Biochemist: The target is elongation factor 1-beta from a Candidatus Bathyarchaeota archaeon: MAKVLVKLRIFPESIDLDLKELTRHISERLPENSKIEGFSEEPIAFGLNALILLVSMPDEEGVMNKVEEAIRAAQGVSEIQVMSVSRAR

The starting binder is a nanobody: QVQLQESGGGLVQAGGSLRLSCAASGITSSSVIMAWYRQTPGKQRERIAIIVGRRLIGYVDSVKGRFTISRDDAKNTMYLQMNSLIPEDTAVYYCNLELPSRLGEPGFWGRGTQVTVSS

This is the structural model for those sequences.
């Protein structure tokens, strides 16, 4: 089964947001057959942290765009950056 | 290529205000992280303010409540509003821009603008 693995950096809207809750909000909006494989926190500066997500999805036309749109629309997400995209068999 | 130009520095009396600008050009991908630094003679540059996206903002304690960072994405310009200035704020102020994926590309710096606060 062909999959795409995407590593994303997610910036919260405010310093006060719980990144575990942000992860849950994102997970609830992901398209079918897409899921969060892992998450971590990355320090930026002055106590600010970014959320790092590893997301798997089918290697199909349009799915990456739907995943990005879903993440941008999740409650508490300000910005996202795609860090890497890889294909897995 | 990315170029950064600071402006708005100068001489100001203690208690006064200045607004610094950092105009960015040559950006081919969205910049998410921008920052202001300052440097006094004989010391390393100090990061004093950071803005991530539009709303995630941080300050070093010595400027909290007095300085405000902001950005205007339509103009690719970052600002630093400096109020209630004290002589200890005297420094060269630099803007800095980080790109999202920097493998093989360093961050970008402006040339700096001098701020001098007299008593």
């Amino acid at each position: 089964m062909a999959k795409v693995l995407v590593k994303l950096r997610i910036f919260p809207e405010s310093i006060d947001l719980d990144l575990k809750e942000l992860t849950r909000h994102i997970s609830e909006r992901l398209p079918e057959n897409s899921k969060i494989e892992g998450f971590s926190e990355e320090p930026i500066a002055f106590g600010l942290n970014a959320l790092i997500l590893l997301v798997s999805m089918p290697d199909e036309e349009g799915v990456m765009n739907k995943v990005e749109e879903a993440i941008r629309a999740a409650q508490g997400v300000s910005e996202i950056q795609v860090m890497s995209v890889s294909r897995a068999r | 290529q990315v170029q950064l130009q600071e402006s708005g520095g100068g001489l100001v009396q203690a208690g006064g205000s200045l607004r610094l600008s950092c105009a960015a050009s040559g950006i081919t991908s969205s910049s998410v992280i921008m920052a202001w630094y300052r440097q006094t003679p004989g010391k390393q540059r100090e990061r004093i303010a950071i803005i991530v996206g539009r709303r995630l903002i941080g300050y070093v304690d010595s400027v909290k409540g007095r300085f405000t960072i902001s950005r205007d994405d339509a103009k690719n310009t970052m600002y630093l509003q400096m109020n209630s200035l004290i002589p200890e704020d005297t420094a060269v102020y630099y803007c800095n821009l980080e790109l999202p994926s920097r493998l093989g590309e360093p961050g970008f710096w402006g040339r700096g603008t001098q701020v001098t606060v007299s008593s």

Where do they meet?

Structural biologist: Mostly on the target's strands. Numbering each chain sequentially, binder Val32 and Ile33 in CDR1 and Val52 in CDR2 gather around target Phe11, while binder Arg47, Ile50 and Val60 cover target Phe46. All structures and outcomes here are computed, and none is measured experimentally.

Biochemist: What's the binding outcome of the first trial, V32L?

Structural biologist: No meaningful predicted shift. Valine touches target Phe11 and Gln81, whereas the longer leucine keeps only Gln81. The starting design remains the incumbent, our best so far.

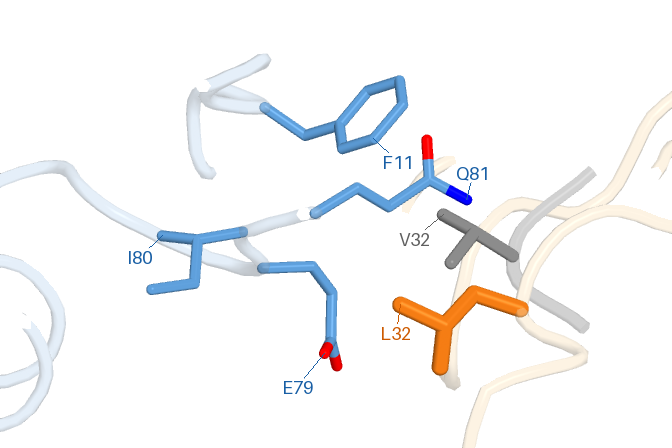
V32L beside target Phe11 and Gln81, with the old side chain gray, the new one orange and target residues blue. Throughout, dashed lines are the polar contacts of just the one model drawn; the text follows the consensus of the predictions, so the two can differ.

Biochemist: Do S30R, V32L, V52A and L56M together make it stickier?

Structural biologist: Yes, stickier in the prediction, and all four carry forward. In CDR1, Arg30 forms a salt bridge with target Glu79 where serine had no stable contact. Binder Leu32 and Ala52 both touch target Phe11, and Met56 in CDR2 keeps target Pro12, Ser14 and Leu48 but drops Ile15. Binder Glu98 also gains a bridge to target Arg9. Charge pairing plausibly helps, though no mutation is isolated.

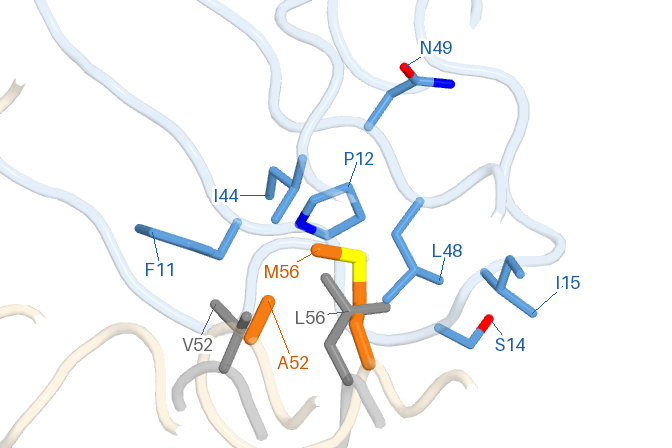
L56M and V52A near target Phe11, Pro12 and Leu48.

Biochemist: Does L103V bind more tightly or more loosely than the incumbent?

Structural biologist: More tightly, as modelled, so it stays. Both side chains rest against target Gln81 and Met83 from CDR3, so the contacts don't explain the gain.

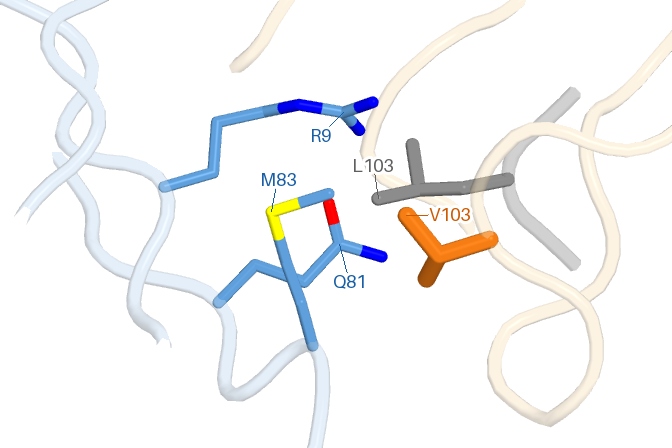
L103V beside target Gln81 and Met83.

Biochemist: Weaker or stronger with G58R?

Structural biologist: Predicted to be much weaker. Gly58 in CDR2 grazes target Phe46 and Leu48, and the variant cannot be placed reliably. A long, charged side chain probably fits poorly beside that hydrophobic patch.

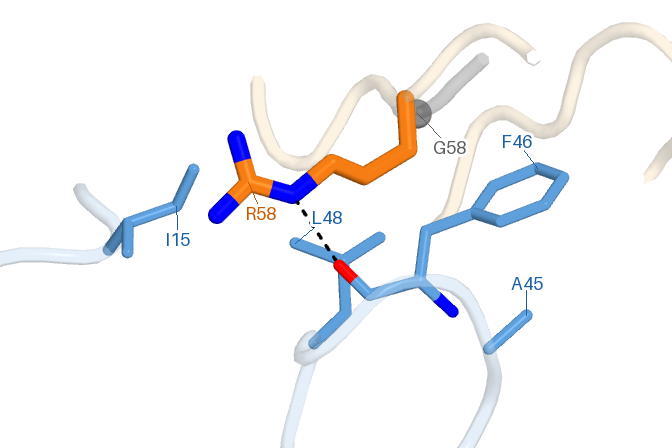
G58R near target Phe46 and Leu48.

Biochemist: What is the net effect of L32Y, A52V and M56L?

Structural biologist: A large predicted loss. Binder Leu32 touches target Phe11, Glu79 and Gln81, but tyrosine finds no lasting partner here. Binder Val52 loses alanine's contact with target Ile44, while Leu56 adds target Ser14. A salt bridge from binder Arg54 to target Glu79 also disappears. The blame can't be assigned to one mutation.

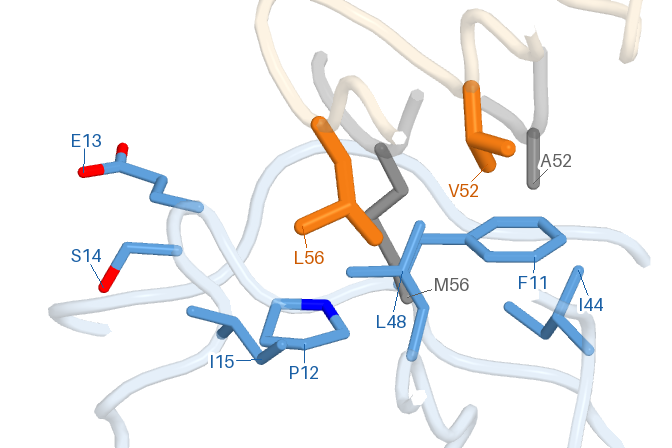
M56L and A52V near target Phe11, Ile44 and Leu48.

Biochemist: How do you rate I33Q, A52W and M56N?

Structural biologist: Very harmful, by prediction, with no dependable pose. In the incumbent, Ile33 and Ala52 meet target Phe11, and Met56 meets target Pro12 and Leu48. Making two of these polar and the third bulky may spoil that hydrophobic fit.

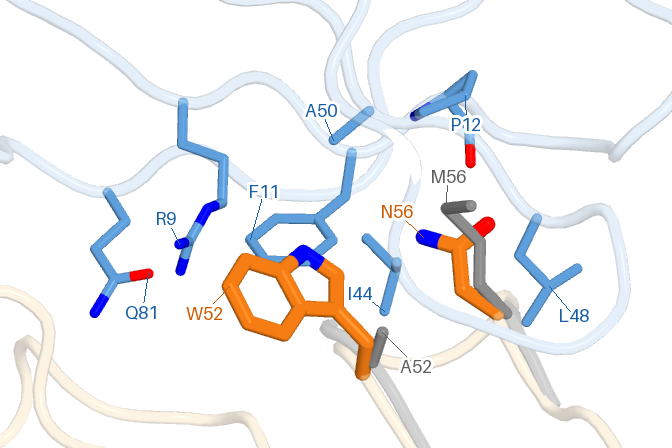
M56N and A52W laid onto the earlier design's pose, near target Phe11, Pro12 and Leu48.

Biochemist: What's the outcome of R30Y, I33W and G58L?

Structural biologist: A large computed reduction, again without a trustworthy pose. The binder gives up a positive charge near target Glu79 and adds bulk beside target Phe11, Phe46 and Leu48. Crowding is a reasonable guess.

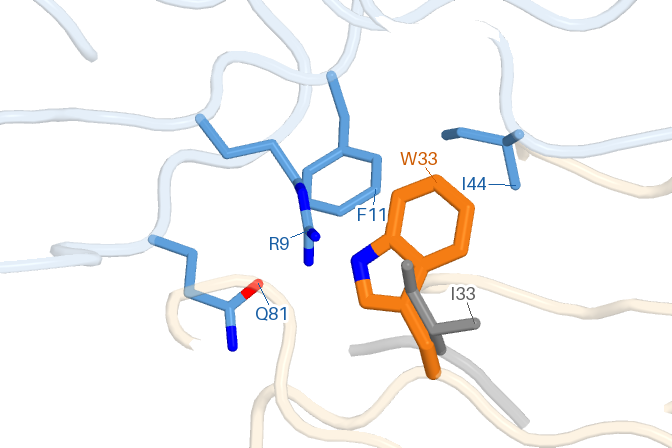
I33W laid onto the earlier design's pose, near target Phe11 and Ile44.

Biochemist: Do L32Q, R55S and M56N make it stickier?

Structural biologist: No, it's expected to be far less sticky, and its placement is uncertain. Binder Leu32 and Met56 lose their hydrophobic character, and CDR2 loses the charge of Arg55, which brushes target Glu13. Any of these could matter.

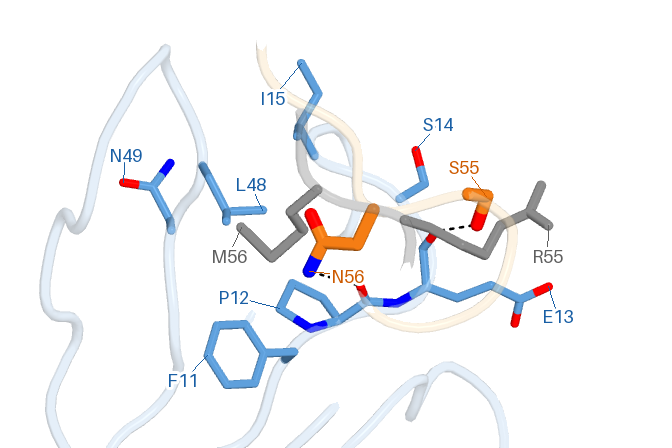
M56N and R55S near target Pro12, Glu13 and Leu48.

Biochemist: Tighter or looser than the incumbent with S29G, S31I and L32Y?

Structural biologist: Tighter in the prediction, and all three CDR1 mutations are kept. Tyr32 retains leucine's contacts with target Phe11, Glu79 and Gln81 and adds a hydrogen bond to the backbone of target Ile80. Binder Arg54 gains a backbone hydrogen bond to target Glu79, although binder Arg47 and Ala52 let go of target Ile44. Positions 29 and 31 have no stable target contact before or after. Tyrosine made none in the fifth trial either, so its fit seems to depend on its neighbors.

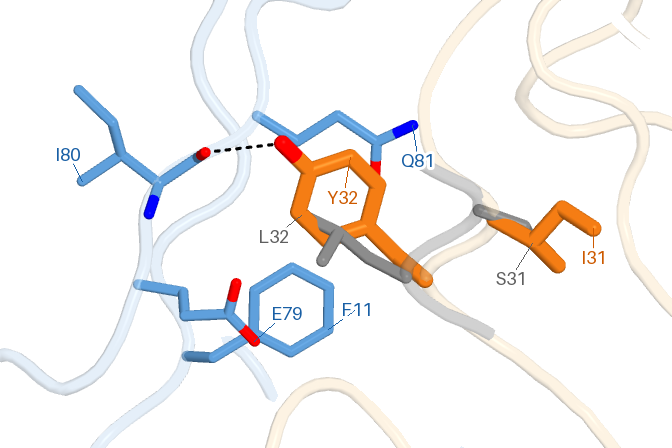
L32Y and S31I with target Phe11, Glu79, Ile80 and Gln81.

Biochemist: Weaker or stronger with P100A?

Structural biologist: Much weaker, as computed. Pro100 in CDR3 has no persistent contact in the incumbent, and alanine only skims target Gln81. Elsewhere, binder Arg54 shifts its backbone hydrogen bond from target Glu79 to Ser78, and binder Arg30 approaches the like charge of target Arg72. Proline's rigid ring may help hold the loop in shape.

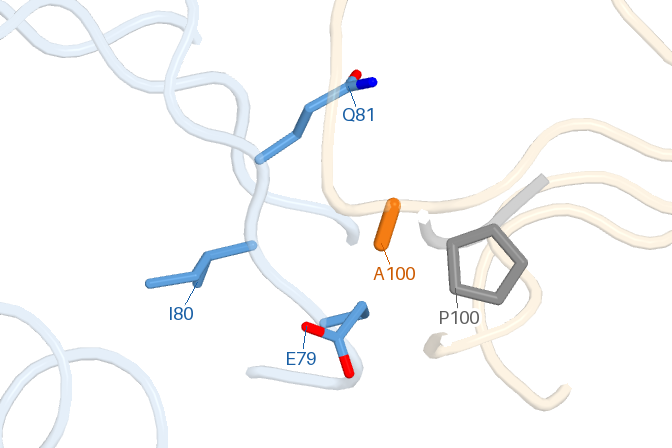
P100A near target Ile80 and Gln81, with the old binder laid onto the new pose.

Biochemist: What is the net effect of E98D?

Structural biologist: A predicted net loss. Glu98 in CDR3 forms a salt bridge with target Arg9. Aspartate has the same charge but is one carbon shorter, and apparently cannot reach. The hydrogen bond from binder Tyr32 to target Ile80 and the bridge from binder Arg54 to target Glu79 go too.

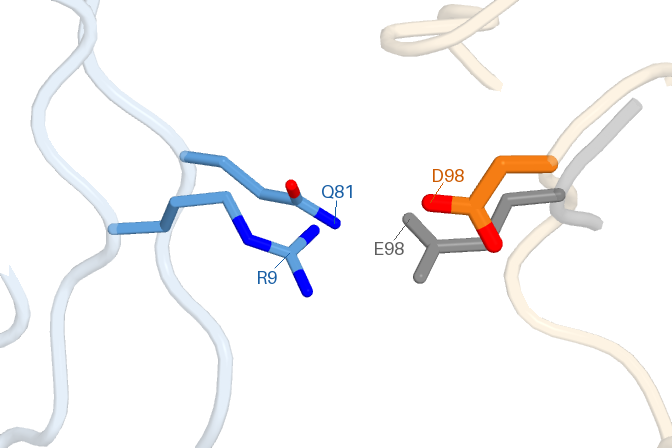
E98D near target Arg9 and Gln81.

Biochemist: How do you rate Y32L, M34A and S101L?

Structural biologist: Very harmful, the predictions suggest. Binder Leu32 keeps the packing but has no hydroxyl for the backbone of target Ile80, and binder Arg54 loses its hold on target Glu79. Neither position 34 in CDR1 nor 101 in CDR3 engages the target before or after, so any effect of theirs is probably indirect.

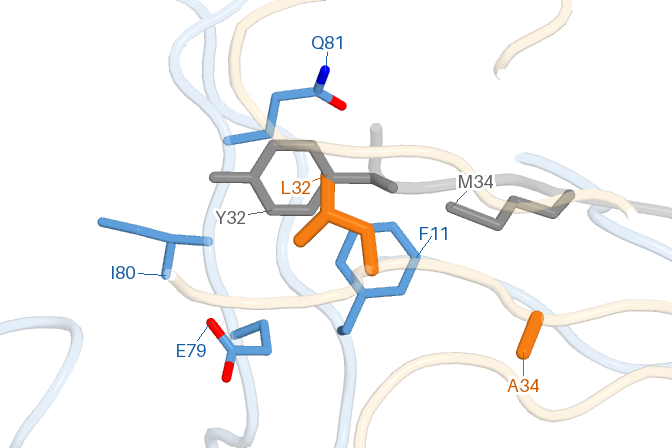
Y32L and M34A with target Phe11, Glu79 and Ile80.

Biochemist: What's the outcome of G53K, M56W, I57Y and Y59F?

Structural biologist: A large modelled reduction. Within CDR2, Lys53 reaches target Ser78 and Trp56 spreads onto target Glu13, Ser14 and Ile44, while positions 57 and 59 remain marginal. But the binder shifts, separating its Arg30 from target Glu79, its Tyr32 from target Phe11 and its Ile50 from target Ala45. The extra bulk may push it out of place.

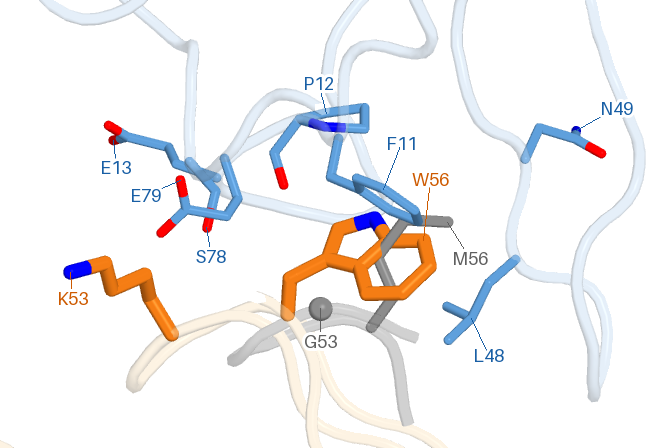
M56W and G53K near target Phe11, Glu13, Leu48 and Ser78.

Biochemist: Does G53N alone make it stickier?

Structural biologist: No, far less sticky by prediction. Binder Gly53 lightly touches target Phe11 and Glu79. Asparagine adds hydrogen bonds to target Ser78 and the backbone of Pro12, but neighboring binder Arg54 loses its salt bridge, backbone hydrogen bond and packing with target Glu79. The new bonds seem a poor trade.

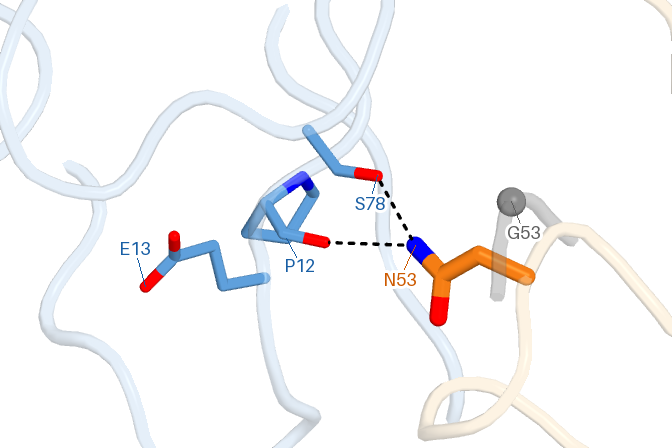
G53N near target Pro12 and Ser78, with the old binder laid onto the new pose.

Biochemist: Does the variant with Y32L, S101L and P106E bind more tightly or more loosely?

Structural biologist: Much more loosely, as modelled. Binder Leu32 keeps target Phe11 and Gln81 but loses Glu79 and the bond to Ile80. Binder Arg54 loses part of its grip on target Glu79, and binder Arg30 nears target Arg72. The two CDR3 positions make no lasting contact in either form, and their share is unclear.

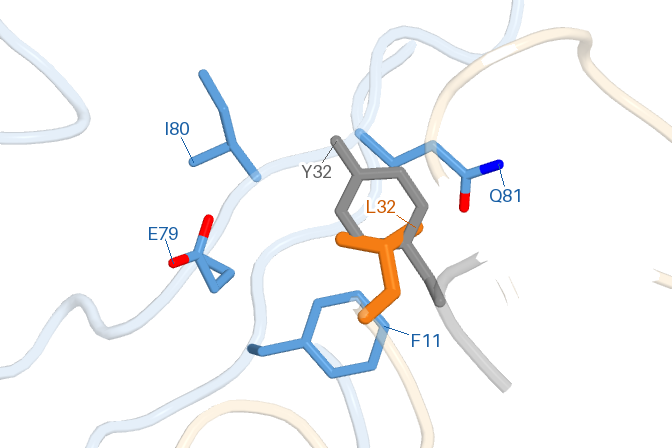
Y32L beside target Phe11, Glu79, Ile80 and Gln81.

Biochemist: Weaker or stronger with Y32L, M34A and P100A?

Structural biologist: Weaker, in the prediction. Binder Ala100 gains a backbone hydrogen bond to target Gln81, and position 34 stays out of contact. However, Leu32 lacks the bond to target Ile80, and binder Arg54 leaves target Glu79 for Glu13 and Ser78. The replacements apparently don't compensate.

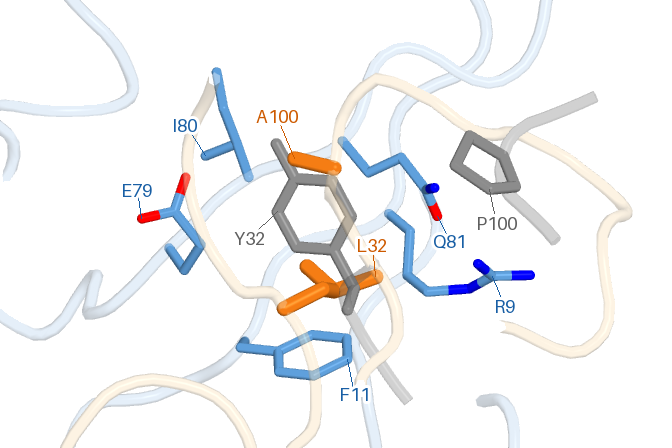
Y32L and P100A near target Phe11, Ile80 and Gln81.

Biochemist: Which design comes out best overall?

Structural biologist: The incumbent from the ninth trial, carrying S29G, S30R, S31I, V32Y, V52A, L56M and L103V. It is predicted to bind far better than the start, with a confidently modelled interface: QVQLQESGGGLVQAGGSLRLSCAASGITGRIYIMAWYRQTPGKQRERIAIIAGRRMIGYVDSVKGRFTISRDDAKNTMYLQMNSLIPEDTAVYYCNLELPSRVGEPGFWGRGTQVTVSS

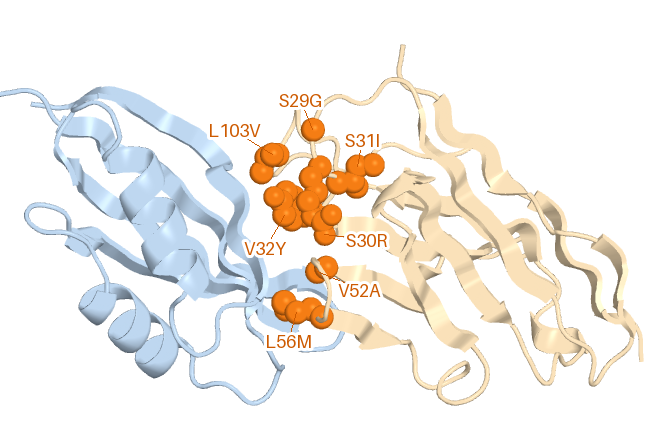
The whole final complex, with the target pale blue, the binder pale orange and side chains that differ from the start as orange spheres.

Biochemist: So what does this target want from a binder?

Structural biologist: The predictions favor a close hydrophobic fit edged by charge pairs. Binder Tyr32, Ile33, Ala52 and Met56 surround target Phe11, with the tyrosine also bonding to the backbone of target Ile80. Binder Arg47, Ile50 and Val60 cover target Phe46, and valine is preferred to leucine at binder position 103. Around these, binder Arg30 and Arg54 pair with target Glu79, binder Arg55 with target Glu13, and binder Glu98 with target Arg9.

They also favor keeping the binder's Gly53, Gly58 and Pro100, although these hardly touch the target. They argue against shortening its Glu98 and, less certainly because those mutations came in groups, against polar replacements or tryptophans around target Phe11. New contacts look unpromising when they pull binder Arg54 away from target Glu79.